The target is [ribosomal protein bS18]-alanine N-acetyltransferase from Gammaproteobacteria.

Target sequence: MPLIRSATPADIPAMLQIEQAANSHPWSEGTFSTCFGERYFNAVLMDDNDEVIGFYIGEKVAVEASLFNIGLLPEAQGKGYGQQLLQHFIAQAQDLGALDCWLEVRQSNANAIKLYEKCGFIQTGLRPGYYPTATGREDAILMALPLG

Starting minibinder sequence: QLTPEQEAAIIKAIKRRLKRHGITRLLPLPDGGVEEVVLNADMSDEEVKELFRRYREYLERANQ

All structures and effects on binding described here come from computation and have not been tested by experiment.

What does His21→Arg/Arg56→Asn do to the starting binder? The pair is predicted to be strongly deleterious. Originally, the binder's loop residue His21 only grazes target Glu64, and Arg56 in its second helix only grazes target Ile122 and Gln123. The variant cannot be placed reliably on the target. Such light contacts do not explain so large a loss, and neither replacement can be singled out.

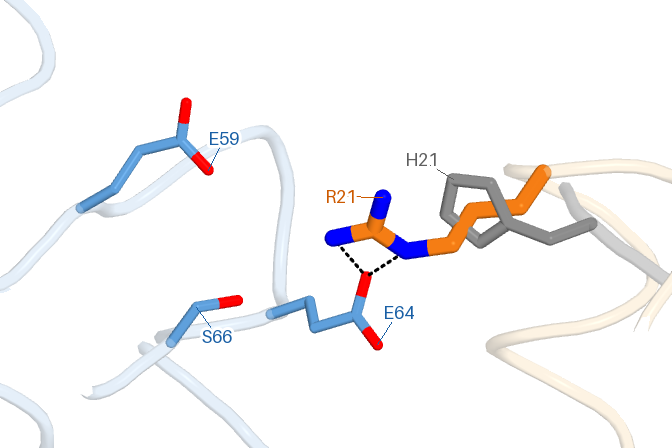
His21→Arg near target Glu59, Glu64 and Ser66, with the old side chain in gray, the new one in orange and target residues in blue. Each close-up shows one of several predicted models, with close polar atoms joined by dashes; a bond that most other predictions lack is treated as absent in the text.

How does Ile14→Val, in the binder's first helix, compare with the starting design, still the baseline? It ranks worse. Both side chains rest against target Thr124, but binder Tyr55 loses its contact with target Leu126. Valine keeps isoleucine's branched shape with one carbon fewer, so it may fill the space over Thr124 less completely.

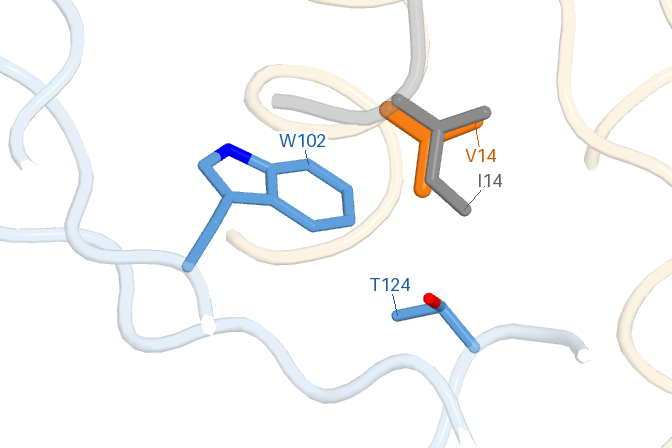
Ile14→Val beside target Trp102 and Thr124.

What follows from Glu36→Gln/Arg56→Gln? Predicted binding is improved. In the binder's second strand, Gln36 settles against target Pro128, which the glutamate only brushed. Gln56 forms a hydrogen bond to the backbone of target Gln123, where the arginine made little contact. Neutral amides plausibly suit these sites because they can hydrogen bond without bringing a charge to the interface. Either replacement could be responsible, and both enter the baseline.

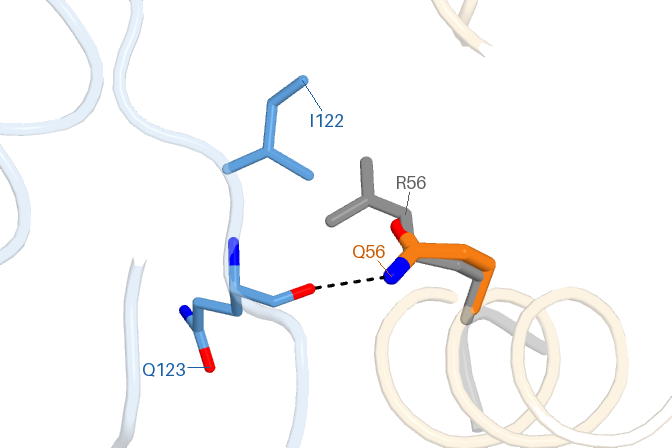
Arg56→Gln beside target Ile122 and Gln123.

How does the binder respond to Ile14→His/Gln56→Val? It ranks far worse, and no dependable bound arrangement emerges. Histidine puts a polar ring where Ile14 lay against target Thr124, while valine's side chain cannot make Gln56's hydrogen bond to the target Gln123 backbone. Either change could disturb docking along this target strand.

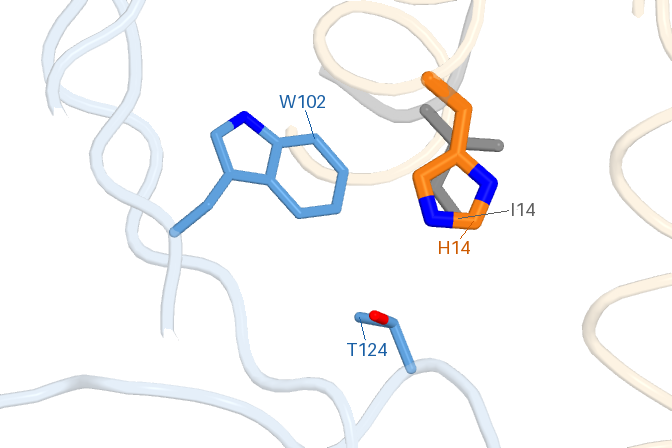
Ile14→His near target Trp102 and Thr124.

What is the effect of Ile10→Ala? This replacement is predicted to be deleterious. From the binder's first helix, Ile10 spans target Ile122, Thr124, Ala144 and Pro146, whereas alanine reaches only Ile122. Leaving this largely nonpolar patch less covered probably costs the present baseline useful packing, and isoleucine stays.

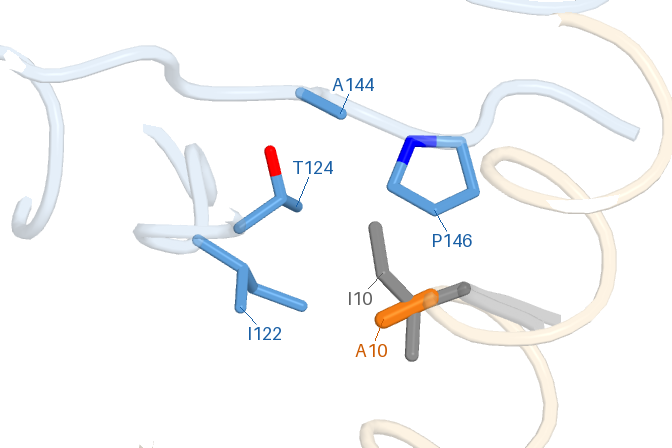
Ile10→Ala facing target Ile122, Thr124, Ala144 and Pro146.

Where does Gln6→Arg/His21→Glu leave the design? Predicted binding is essentially unchanged. In the first helix, Arg6 hydrogen bonds to the backbone of target Gly120, whereas Gln6 had no consistent partner. Binder position 21 trades the baseline's hydrogen bond to target Glu64 for a salt bridge with target Arg127, and binder Arg20 leaves target Val61. Gains and losses may cancel, and neither replacement is kept.

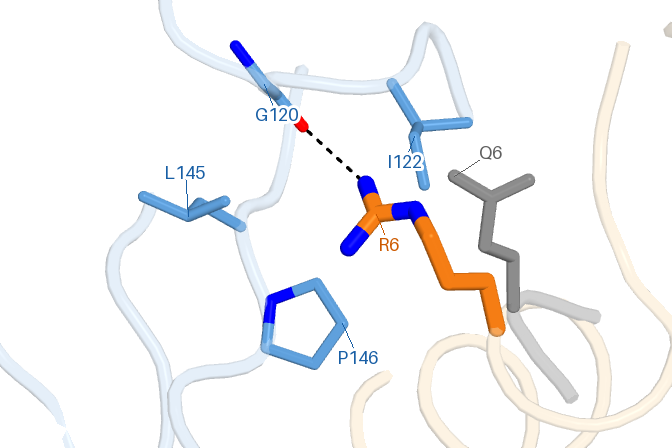
Gln6→Arg near target Gly120, Ile122, Leu145 and Pro146.

What happens with Arg25→Ala/Tyr55→Arg? The variant is predicted to bind much worse. Tyr55, in the second helix, lies across target Gln123, Thr124 and Gly125 and hydrogen bonds to the Gly125 backbone. Arginine only skims that stretch, perhaps because a flexible, charged chain is a poor substitute for a flat ring. Binder Arg20, His21 and Gln56 lose contacts too.

In the binder's first strand, Ala25 has no steady partner, but it removes a positive charge that sat against target Arg127. Nearby, binder Ile23 gains contact with target Trp102 and Leu142, and binder Thr24 makes a backbone hydrogen bond with target Leu126. One replacement may therefore be masking a benefit from the other, though this trial cannot separate them.

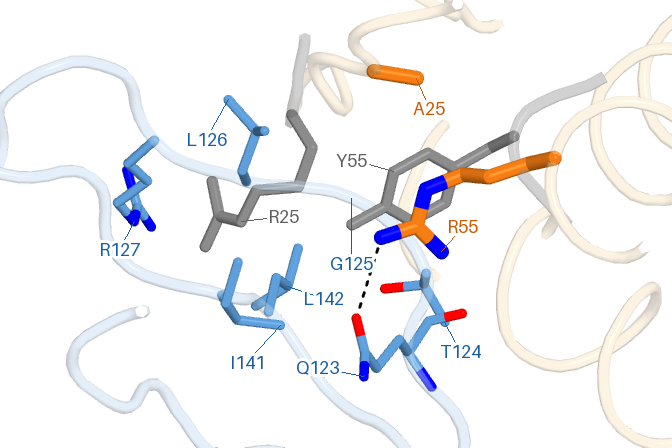
Tyr55→Arg and Arg25→Ala with target Gln123 through Arg127, Ile141 and Leu142.

How does Arg17→His/His21→Glu rank? About level with the baseline. In the first helix, Arg17 forms a salt bridge with target Glu64 and leans on target Trp102. His17 touches both and hydrogen bonds to Glu64, so it appears to be a workable substitute. Glu21 gives up its predecessor's bond to Glu64 and only brushes target Arg127, while binder Tyr55 loses its bond to target Gly125. The pair is set aside.

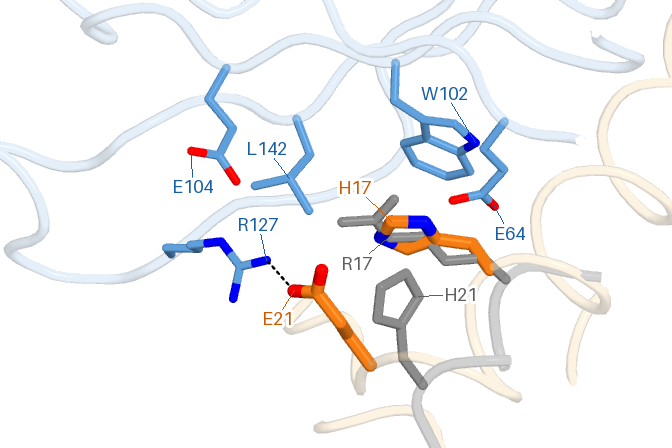
Arg17→His and His21→Glu among target Glu64, Trp102, Glu104, Arg127 and Leu142.

What comes of Ile14→Gln/Tyr55→Ser? Predicted binding is sharply reduced, and the complex cannot be modeled with confidence. In the baseline, binder Ile14 and Tyr55 both touch target Thr124, approaching from different helices. Glutamine is polar, and serine keeps a hydroxyl but lacks tyrosine's ring and reach. Together they probably remove too much nonpolar cover from this strand.

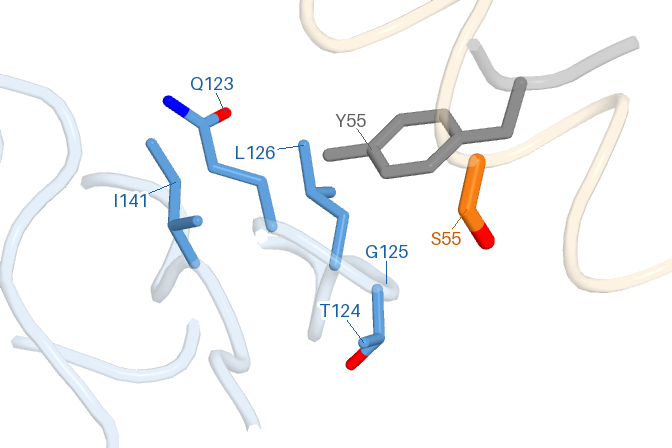
Tyr55→Ser near target Gln123 through Leu126 and Ile141.

How does His21→Asn/Gln56→Tyr fare? It is inferior by the score. Asn21 finds no lasting partner in place of histidine's hydrogen bond to target Glu64. Tyr56 rests on target Ile122 but lacks glutamine's bond to the target Gln123 backbone. The added aromatic contact apparently does not repay the lost polar ones.

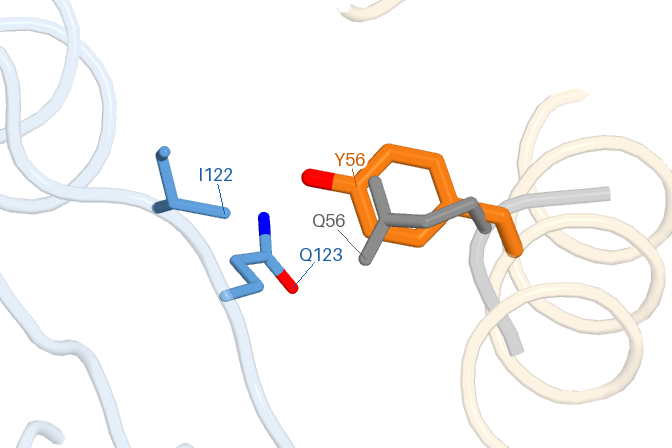
Gln56→Tyr beside target Ile122 and Gln123.

What does Arg17→His/Arg25→Gln bring? The pair is predicted to be strongly beneficial. His17 again hydrogen bonds to target Glu64 and lies against it and Trp102. Gln25 removes the like-charge encounter with target Arg127 and hydrogen bonds to the backbone of target Thr124. The binder's first strand now engages: Ile23 meets target Trp102, and Thr24 touches target Leu126 and pairs with it backbone to backbone. Meanwhile, binder Arg20, His21 and Tyr55 lose contact with target Val61, Glu64 and Gln123, respectively.

Similar strand contacts appeared in the variant containing Ala25, which suggests that Arg25 was holding the strand away. Neither replacement is tested alone, however, so the credit belongs to the pair, and both join the baseline.

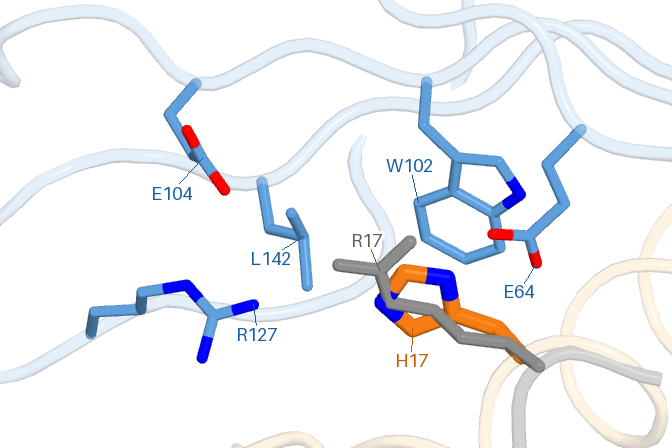
Arg17→His with target Glu64, Trp102, Glu104, Arg127 and Leu142.

What is the result of Leu59→Met, in the second helix? The design ranks far worse. Leucine sits against target Gln123, which methionine scarcely reaches. Binder Ile23 also loses target Trp102, and binder Thr24 loses its contact and backbone bond with target Leu126. Binder Arg20 and His21 regain their earlier partners, and binder Leu26 meets target Pro128. Branched leucine may help hold an orientation that permits strand pairing, which the more flexible methionine does not maintain.

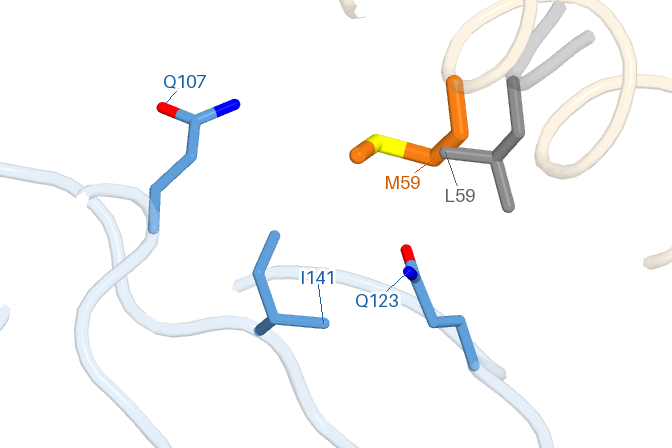
Leu59→Met near target Gln107, Gln123 and Ile141.

How does Leu26→Arg, in the first strand, affect the design? It is predicted to bind better. Arginine preserves leucine's contact with target Leu126 and adds a salt bridge with target Asp139. Its hydrocarbon stem seems to do the packing while its charged tip reaches the acid. Arg26 thus finds an opposite charge where the neighboring Arg25 had faced a like one, and it is carried forward.

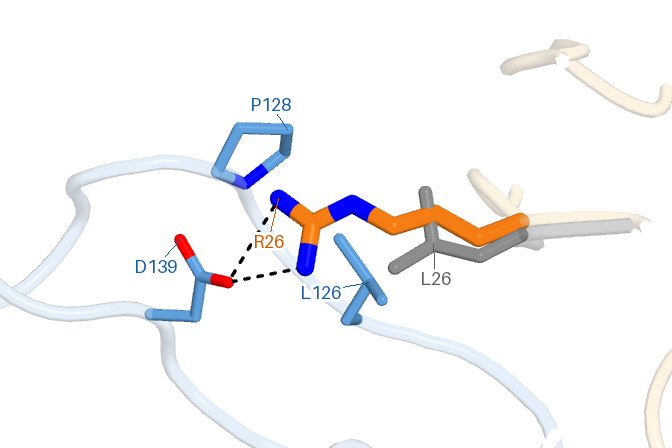
Leu26→Arg with target Leu126, Pro128 and Asp139.

What does Ile10→Ala do on this baseline? Here it is predicted to be neutral. As before, alanine keeps target Ile122 and gives up Thr124, Ala144 and Pro146. The contacts gained by the binder's first strand may have made this patch less important, a reminder that a replacement's effect depends on its background. Ile10 is retained.

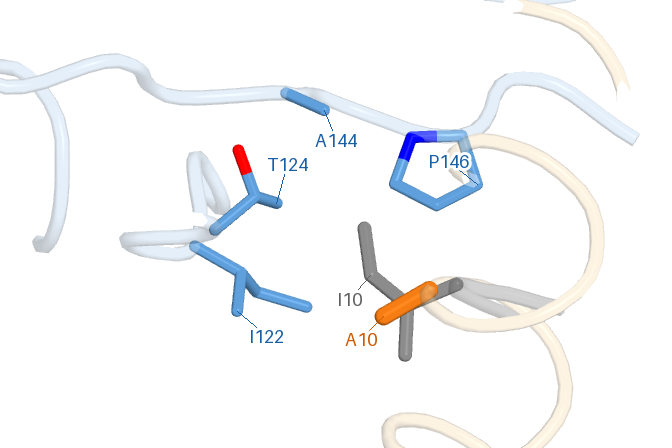
Ile10→Ala opposite target Ile122, Thr124, Ala144 and Pro146.

What about Leu2→Lys/Thr24→Ile? Predicted binding is reduced. Lys2, in the binder's N-terminal loop, still touches target Ile122. Ile24 keeps threonine's backbone bond with target Leu126 and its contacts with Leu126 and Pro128. Binder Tyr55 loses its bond to target Gly125, but otherwise the contacts offer little explanation. A charge beside nonpolar Ile122 may be unwelcome, although either replacement could be the cause.

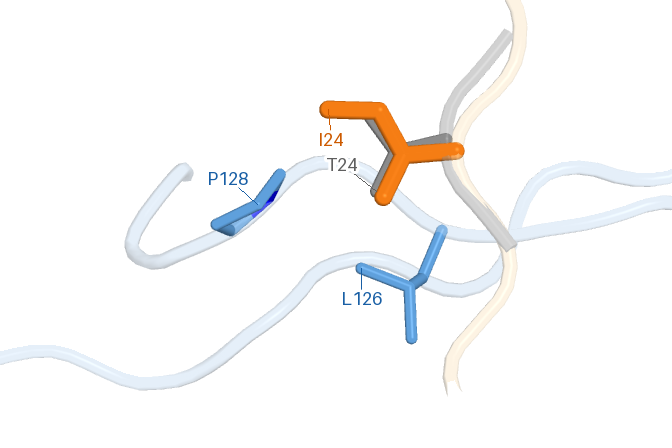
Thr24→Ile beside target Leu126 and Pro128.

How does Ile10→Ala/Tyr55→Phe compare? It ranks about the same as the baseline and is not adopted. Ala10 again touches only target Ile122. Phe55 lies on target Thr124 and Gly125 as tyrosine did, but without the hydrogen bond to the Gly125 backbone. Since Ile10→Ala alone is neutral on this baseline, the hydroxyl appears dispensable, and the ring is probably the more useful part of Tyr55.

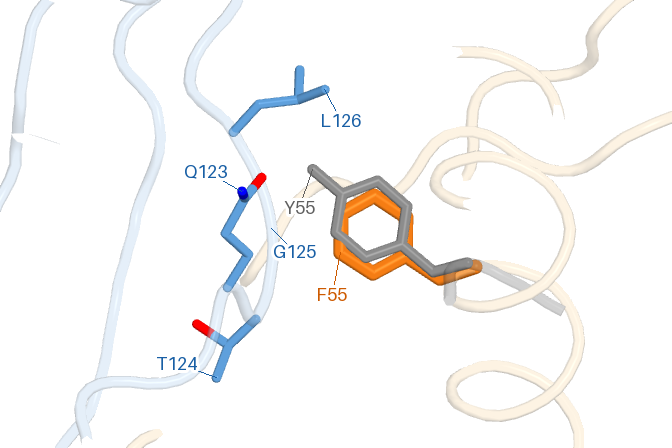
Tyr55→Phe along target Gln123, Thr124, Gly125 and Leu126.

What is the outcome of Arg16→Tyr/Ile23→Trp? The variant is markedly inferior by the score. In the first helix, Arg16 touches target Leu99 and forms a salt bridge with target Asp100, whereas Tyr16 lies against target Val63 and Glu64. Trp23 keeps isoleucine's contacts with target Trp102 and Leu142 and extends to Arg127, while binder Thr24 loses its packing against target Leu126. The missing salt bridge, crowding by the large indole, or both may be responsible.

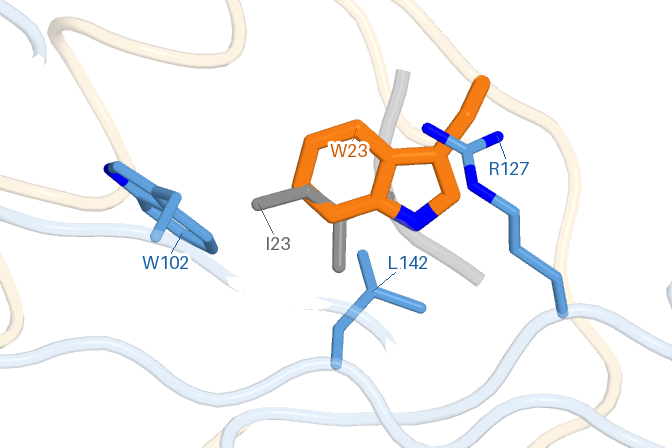
Ile23→Trp with target Trp102, Arg127 and Leu142, with the old binder superimposed on the new pose.

How does the design take Ile10→Val? Predicted binding is effectively unchanged. Like alanine, valine reaches target Ile122 but not Thr124, Ala144 or Pro146. This supports the view that the present baseline can spare some bulk at binder position 10, and isoleucine remains.

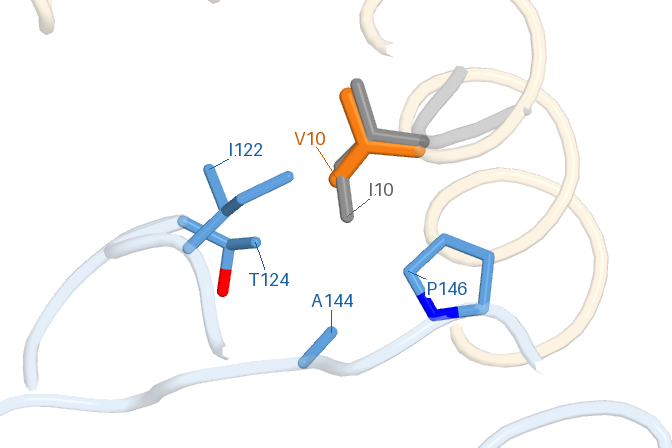
Ile10→Val near target Ile122, Thr124, Ala144 and Pro146.

What does Leu2→Asp do? It ranks worse. Leucine lies against target Ile122, whereas aspartate makes no stable target contact, and binder Tyr55 loses its bond to target Gly125. Because the Phe55 variant manages without that bond, the likelier cause is the exchange of a hydrophobic side chain for a short, charged one. The earlier result with Lys2 is consistent with this.

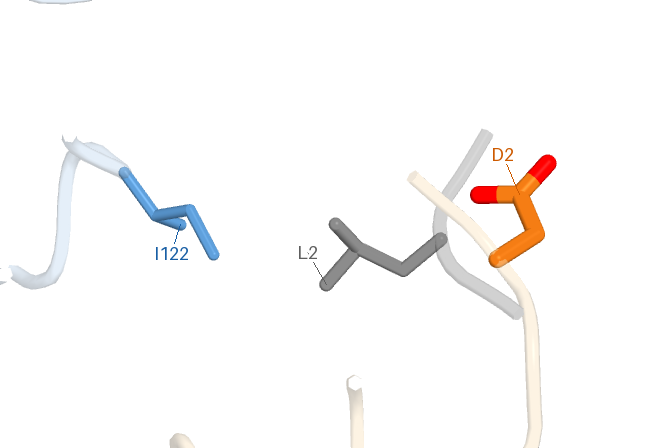
Leu2→Asp beside target Ile122.

The best design overall carries Arg17→His/Arg25→Gln/Leu26→Arg/Glu36→Gln/Arg56→Gln. It ranks far better than the starting binder, and its interface is modeled with confidence.

Final sequence: QLTPEQEAAIIKAIKRHLKRHGITQRLPLPDGGVEQVVLNADMSDEEVKELFRRYQEYLERANQ

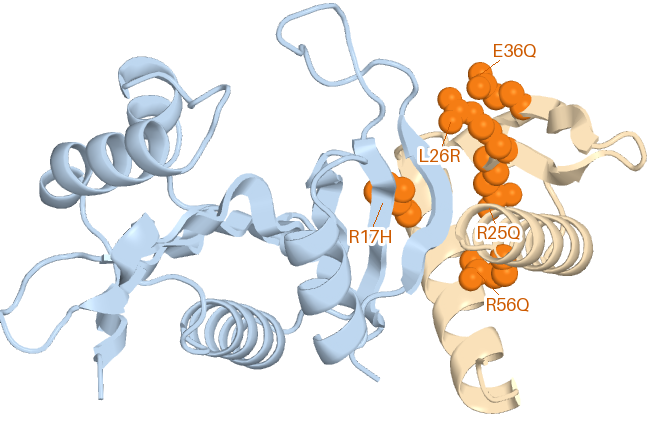
The whole final complex, with the target in pale blue, the binder in pale orange and side chains that differ from the start as orange spheres.

The predictions favor a binder that covers the target's Ile122 to Leu126 strand with well-fitted side chains: a hydrophobic residue at binder position 2, isoleucine at 14, an aromatic ring at 55 and leucine at 59. Position 10 accepts smaller nonpolar residues in the improved design. Glutamines at binder positions 25 and 56 supply hydrogen bonds to the target backbone.

They also favor close approach of the binder's first strand, with Ile23 against target Trp102 and Leu142 and the Thr24 backbone paired with target Leu126. Around this core, binder Arg16 meets target Asp100, binder His17 meets target Glu64 and Trp102, and binder Arg26 meets target Asp139.

The predictions argue against charge at binder position 2, valine at 14 and methionine at 59. On evidence from paired replacements only, they also discourage a positive charge at 25 beside target Arg127, polar residues at 14, loss of the ring at 55, and large aromatics at 16 and 23 together.